Biochemist: An arginine on a helix of our target, the regulatory protein Spx, sits ringed by side chains from a 90-residue minibinder.

Here is Spx: MILHGLKSCERCRRARRHLEGLGVAFTFSDLRENGVDAPALARWTDAVGWERLLNRRSATWRQLPAGDREGLDRGRAIELMAAHPTLIKRPVLEHDGGVLVGYRQDDYEALG

And the starting binder: GKKLSLPTEKDVKSLIKDSKEFKKMFRLFKAGKITKKEFINYLNDSNVDVPEWVAFVNRVRKDYPKYKKDFEEILKVLKDYGEDDKKYLQ

Co-folded model of the target and the binder:
Amino acid sequence: MILHGLKSCERCRRARRHLEGLGVAFTFSDLRENGVDAPALARWTDAVGWERLLNRRSATWRQLPAGDREGLDRGRAIELMAAHPTLIKRPVLEHDGGVLVGYRQDDYEALG
Amino acid sequence: GKKLSLPTEKDVKSLIKDSKEFKKMFRLFKAGKITKKEFINYLNDSNVDVPEWVAFVNRVRKDYPKYKKDFEEILKVLKDYGEDDKKYLQ
Repeated sequence: MILHGLKSCERCRRARRHLEGLGVAFTFSDLRENGVDAPALARWTDAVGWERLLNRRSATWRQLPAGDREGLDRGRAIELMAAHPTLIKRPVLEHDGGVLVGYRQDDYEALG
Repeated sequence: GKKLSLPTEKDVKSLIKDSKEFKKMFRLFKAGKITKKEFINYLNDSNVDVPEWVAFVNRVRKDYPKYKKDFEEILKVLKDYGEDDKKYLQ
């Protein structure tokens, strides 16, 4: 299991504590410190769709030039998220059964 | 695009709208009108990032004085939420 997020993110902290409470082994990867590559983003977008992964409520999204935000597709969204990891909804959990985006207690409890 | 730009008035109004939704949901949780589970589910769907929104408001507030009261309310709500998150939502 790999949990991707930000050290400062409350949802990521709740997700980490939930996994620790279940006793499952996982690695935490900070998206700002480590970045995220195109192959990882390709796997995540294949699992959940780029629209679900992209955080259009982020301050980062609101600071992108309008030209960068128009005409989005899978490939362009991957480029944006690779360039600006704070555009990615957090946390992202890669586990044996697939990919979870965001933190929901029922989703994480089912991993136990 | 690697570069960021100054947010437009449309972007500022969009954040204000999202912050009013956040405030409503937070107040419902504080009043016991929705459960912790329901509020956490809302937080996941909202994708609120408190430090990011605080930084955004502080960056734009000088350029958008017409929204001064909205910015003050956003910062207060996020501060109150951050205190409760530390205490209750861990």

How do they meet?

Structural biologist: The structures and every gain or loss of binding are computed, with no measurement to confirm them. That arginine is Spx R62, met by binder D11, S14, L15, D18 and F56. The binder's second helix lies against Spx Y103, the following loop reaches Spx K89 and R90, and its fourth helix faces Spx E10 and R14. In each contact I name the binder residue first and its Spx partners after. Each variant is built on and compared with the reference, the best design so far.

Biochemist: Before I order E52M/Y81H/D85Q, does it hurt binding?

Structural biologist: No, it's predicted to be essentially neutral, so the reference stays. The binder sits differently, with M52 against Spx R57 instead of S58 and A59. H81 loses the tyrosine's hydrogen bonds to E10 and R14, and Q85 gives up salt bridges to R13 and R14. The contacts don't explain why this costs so little.

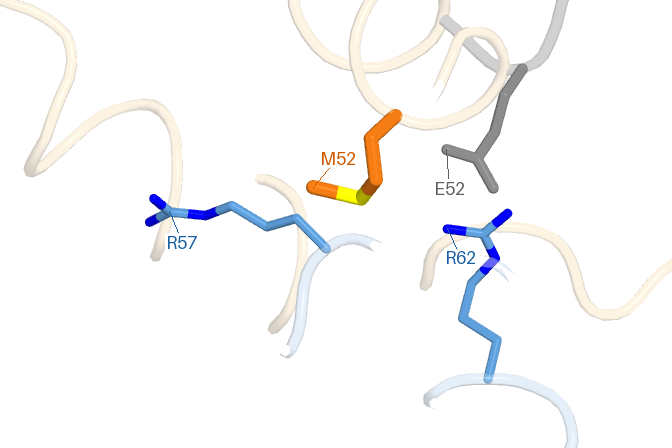
E52M near Spx R57 and R62, with the old binder laid onto the new pose, the old side chain gray, the new one orange and target residues blue. The close-ups each come from a single predicted structure, whose polar contacts are dashed; the text goes by what most predictions agree on, which may be fewer bonds.

Biochemist: Gain, loss or no change from N47Q/D49Y?

Structural biologist: A predicted gain, and this becomes the reference. In the loop, Q47 still lies against Spx N55 and K89, but adds hydrogen bonds to R11 and the R90 backbone. Y49 trades a salt bridge with R90 for packing against L6, S8, C9 and T86 and a hydrogen bond to S8. Glutamine's reach or tyrosine's broad surface could be responsible.

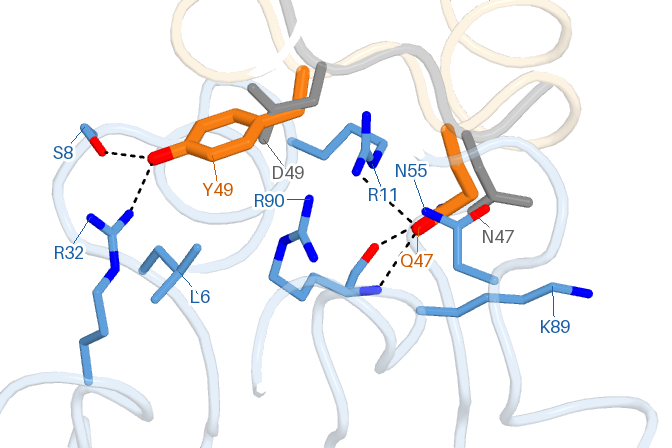
N47Q/D49Y among Spx L6, S8, R11, N55, K89 and R90.

Biochemist: Would S14E/N44M/R61M strengthen the grip?

Structural biologist: No, the predicted grip is far weaker, and the binder can't be placed reliably. In the reference, S14 hydrogen-bonds to Spx R62 and N44 to the Y103 backbone, while binder R61 has no steady partner. Disturbing those bonds may matter, but there are no trustworthy new contacts to inspect.

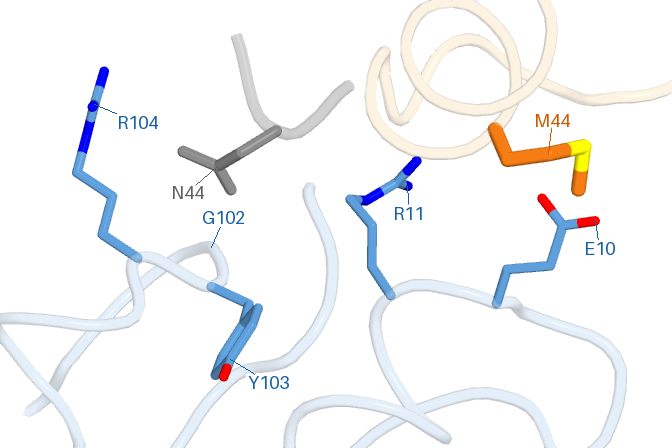
N44M laid onto the earlier design's pose, near Spx R11, G102, Y103 and R104.

Biochemist: Is E21G/L43M/R59I neutral?

Structural biologist: No, it's computed to be highly detrimental, with no dependable pose. Glycine can't keep E21's salt bridge to Spx R57, nor isoleucine R59's hydrogen bond to Q63. L43 only grazes R11 and R14 in the reference. Glycine might also loosen the first helix.

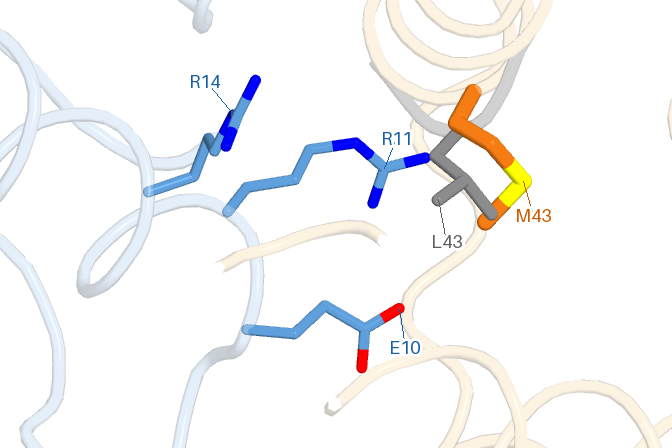
L43M beside Spx E10, R11 and R14.

Biochemist: Should N44M/F56M go into affinity maturation?

Structural biologist: Not as it stands; it's predicted to undermine binding. M44 rests against Spx R11 and Y103 but lacks asparagine's hydrogen bond to the Y103 backbone. On the third helix, M56 keeps phenylalanine's contacts with A59 and R62 but loses Q63. Binder Q47 also lets go of R11, so lost polar contacts may contribute.

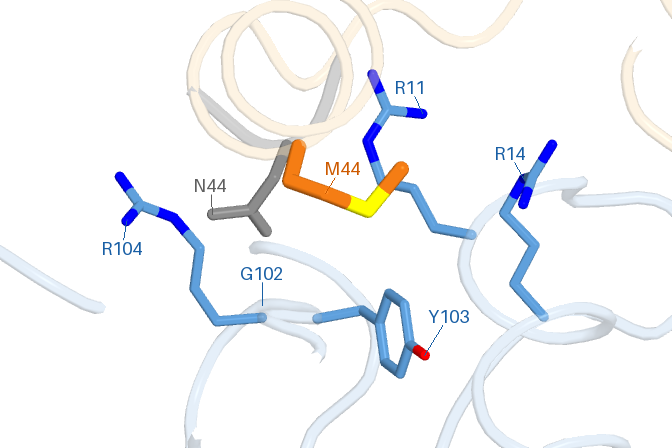
N44M with Spx R11, R14, G102 and Y103.

Biochemist: If I order I40M/E52Y/Q90D, does binding suffer?

Structural biologist: Yes, severely, in the prediction. E52 hydrogen-bonds to the backbone of Spx A59 and T60, where an acid plausibly suits the start of a helix. Y52 instead bonds to R32 and leans on T86. M40 loses isoleucine's packing against R14 and Y103, and terminal D90 only brushes R17, where glutamine packs.

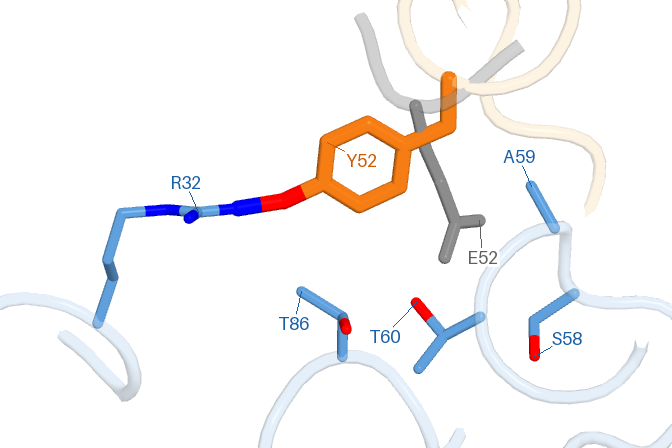
E52Y among Spx R32, S58, A59, T60 and T86.

Biochemist: Gain, loss or no change from Q47Y/E52Q/D85Y?

Structural biologist: A large predicted loss. Y47 touches Spx K89 and G102 but forfeits the hydrogen bonds to R11 and R90. Q52 only skims glutamate's partners, hinting that charge matters there. Y85 stays against E10 without the salt bridges to R13 and R14. The blame can't be divided among them.

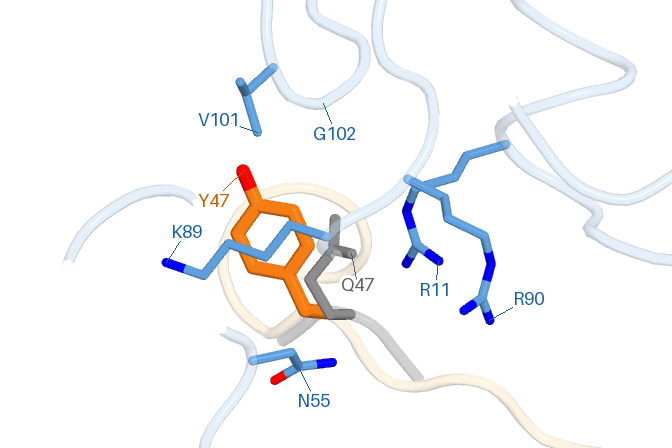
Q47Y near Spx R11, N55, K89, R90 and G102.

Biochemist: Would D45I/F56D/R59Q tighten the hold?

Structural biologist: No, the modelled hold weakens greatly, and no convincing arrangement emerges. In the reference, D45 pairs with Spx R104, F56 covers A59, R62 and Q63, and R59 hydrogen-bonds to Q63. Removing a salt bridge while putting a charge into a packed position is probably costly.

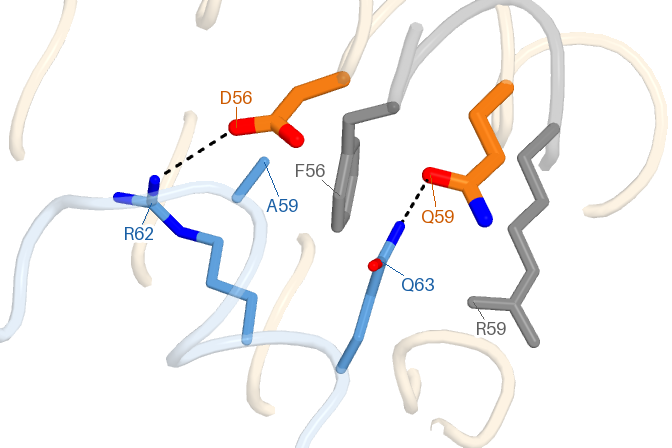
F56D/R59Q with Spx A59, R62 and Q63.

Biochemist: Is G1E/L4R/R59K a neutral change?

Structural biologist: No, it's predicted to be very harmful. Binder position 1 has no steady partner either way, and K59 preserves the hydrogen bond to Spx Q63. R4 keeps leucine's contact with Q63 but loses H84, while binder K2 and S5 lose hydrogen bonds to H84 and Q63, respectively. That suggests a loosened N-terminal loop.

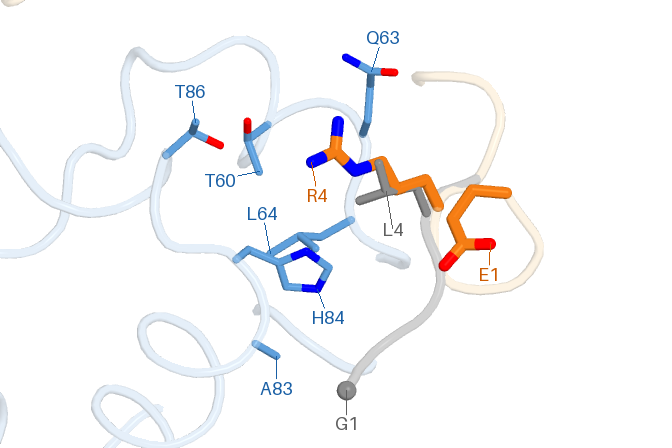
G1E/L4R near Spx T60, Q63, L64 and H84.

Biochemist: Does L4M/E21W/L43A belong in the maturation round?

Structural biologist: No; it's expected to reduce binding. M4 keeps Spx Q63 and H84 and adds L64, while A43 loses only glancing contacts. W21 finds no steady partner, however, and the salt bridges from binder positions 21 and 18 to R57 both disappear. Leaving that arginine unpaired is a plausible cost.

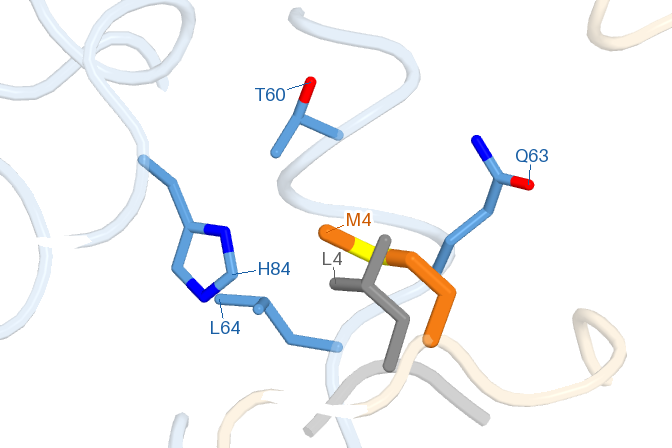
L4M beside Spx T60, Q63, L64 and H84.

Biochemist: Before L4Y/Q47M/Y49D goes on the order sheet, does it hurt?

Structural biologist: Yes, predicted binding suffers. Y4 spreads onto Spx T60 and L64, and D49 exchanges tyrosine's packing for the original salt bridge to R90. M47 still lies against R11, N55 and K89 but can't make glutamine's hydrogen bonds, so filling that space may not be enough.

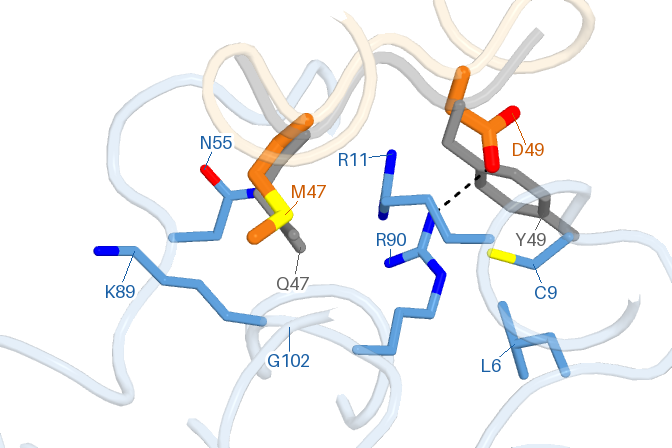
Q47M/Y49D among Spx L6, C9, R11, N55, K89 and R90.

Biochemist: Gain, loss or no change with D11E/L43I/D85N?

Structural biologist: A computed loss. E11 retains the contact with Spx R62 and the salt bridge to R69, and I43 stays marginal. N85 remains against E10, with a hydrogen bond to R14 replacing the salt bridges to R13 and R14. Elsewhere, binder S14 loses its bond to R62. Small disturbances may add up.

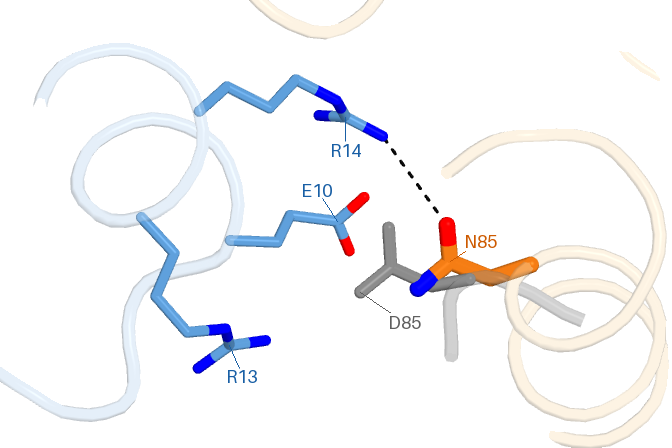
D85N facing Spx E10, R13 and R14.

Biochemist: Would K3Q/L4V/L15H make the binder grip harder?

Structural biologist: No, it's predicted to grip much more weakly. Q3 loses only a faint touch on Spx P65, but the shorter V4 no longer reaches H84. H15 still meets R62, yet binder S14 loses its bond to R62 and D18 its bridge to R57. A polar ring in place of leucine may unsettle the first helix's fit.

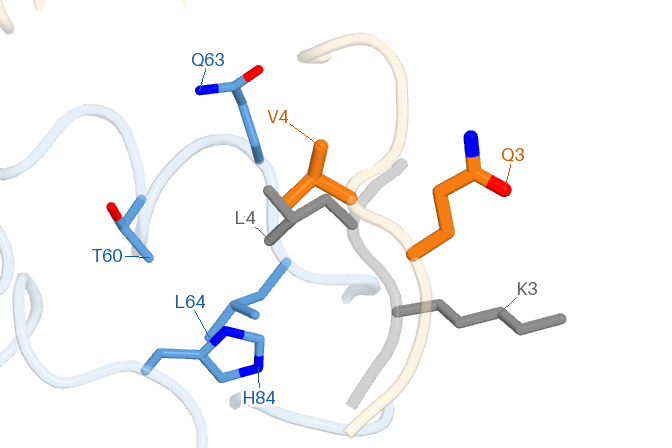
K3Q/L4V near Spx T60, Q63, L64 and H84.

Biochemist: Is K3Y/S14Q/E52M neutral for binding?

Structural biologist: No, it's strongly detrimental in the model. Y3 has no lasting contact. Q14 touches Spx R62 without serine's hydrogen bond, and M52 touches A59 and T86 without any of glutamate's. Packing seems a poor replacement here, although E52M is also part of the earlier neutral variant, which sits differently.

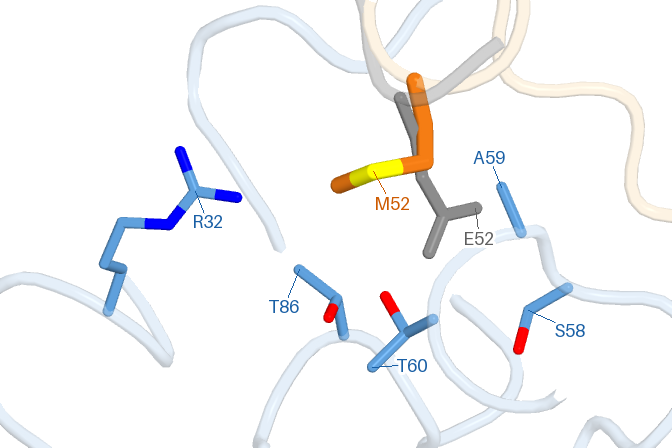
E52M with Spx R32, S58, A59, T60 and T86.

Biochemist: Should L4V/S14A/I40S go forward to maturation?

Structural biologist: No; predicted binding falls sharply. V4 loses both Spx Q63 and H84, and A14 lacks the hydroxyl that bonds to R62. S40 gains a hydrogen bond to R14 but gives up packing against R14 and Y103. These smaller side chains probably leave the interface underfilled.

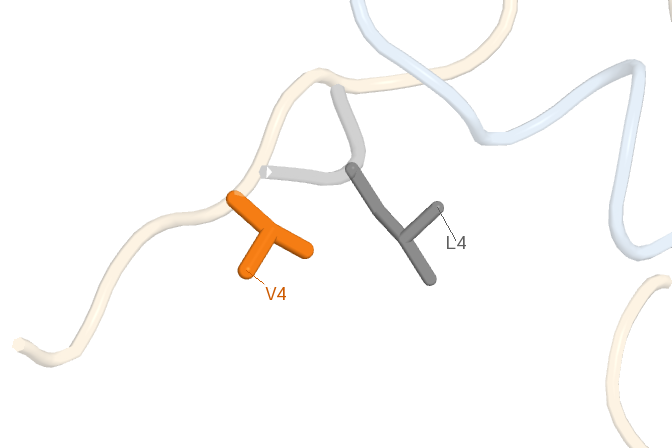
L4V, with the old binder laid onto the new pose.

Biochemist: Before I order N44M/F56M/D85L, does it harm binding?

Structural biologist: No, it's predicted to help, and it becomes the reference. M44 keeps contact with Spx Y103, losing the hydrogen bond there while its backbone bonds to R11. M56 covers A59, R62 and Q63, as phenylalanine does. Since N44M/F56M alone fares worse, D85L makes the difference in this background. Leucine sacrifices the salt bridges to R13 and R14 but rests against E10 without charge repulsion. That relief can't be the whole story, because variants carrying glutamine, asparagine or tyrosine there don't improve; leucine's shape or the accompanying substitutions may matter too.

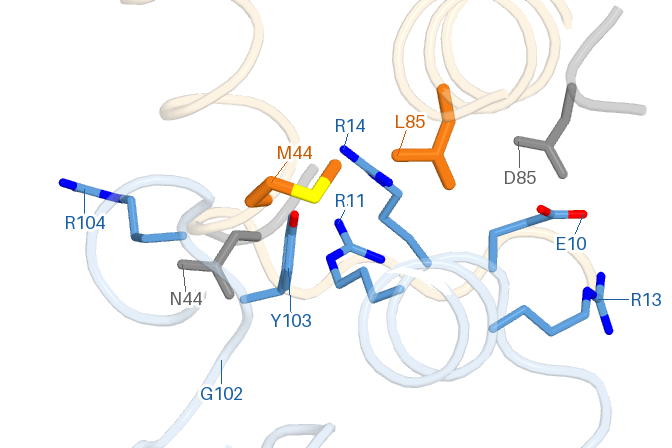
N44M/D85L among Spx E10, R11, R13, R14 and Y103.

Biochemist: Gain, loss or no change from F26R/Y49D/W53T?

Structural biologist: A predicted gain, giving a new reference. Y49, which now lies against Spx C9 and R90, gives way to an aspartate that forms a salt bridge with R90. T53 loses tryptophan's packing and hydrogen bond with R57 and only grazes A59. Binder position 26 has no steady partner before or after. Charge pairing may help, but Y49D also appears in a losing variant, so the contacts don't settle the cause.

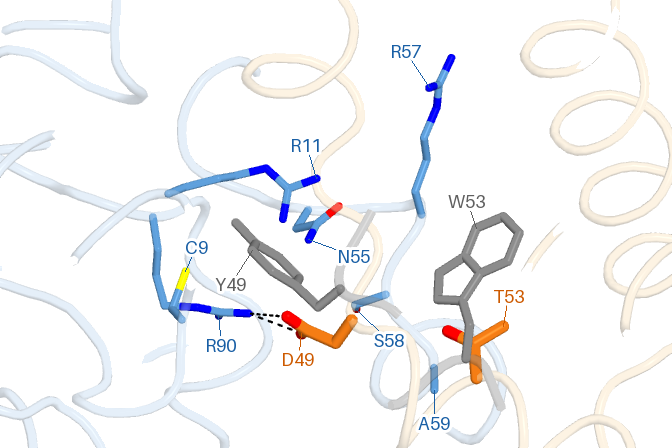
Y49D/W53T near Spx C9, R57, A59 and R90.

Biochemist: Which design comes out best overall?

Structural biologist: That one, which is predicted to bind far better than the start. It carries F26R/N44M/N47Q/W53T/F56M/D85L, with position 49 back to aspartate, and its interface is modelled with confidence.

Its sequence is: GKKLSLPTEKDVKSLIKDSKEFKKMRRLFKAGKITKKEFINYLMDSQVDVPETVAMVNRVRKDYPKYKKDFEEILKVLKDYGEDLKKYLQ

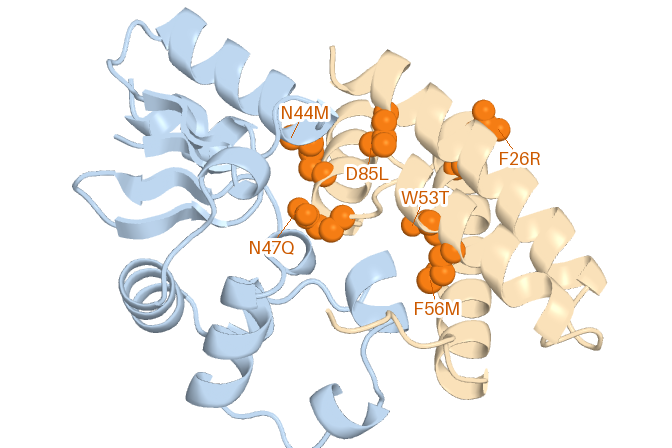
The whole final complex, with Spx pale blue, the binder pale orange and side chains that differ from the start as orange spheres.

Biochemist: So what does Spx want from a binder?

Structural biologist: The predictions favor acids facing its arginines: binder D11 with Spx R69, D18 with R57 and R62, E21 with R57, D45 with R104, D49 with R90 and, in the final pose, E52 with R32. They also favor hydrogen-bonding side chains of suitable length, with S14 reaching R62, Q47 the R90 backbone and R59 reaching Q63.

Between these, they favor nonpolar packing: binder L4, L15 and M56 around Spx R62 and Q63, M44 against R11 and Y103, and L85 beside the acidic E10. The methionines pay off only in company with L85.

They disfavor shrinking or charging binder position 4, putting an acid at 56, and giving up the polar contacts at 14, 21, 47 or 52. Those warnings are inferred from substitutions made in groups, and a substitution in a losing combination can still belong in a better one.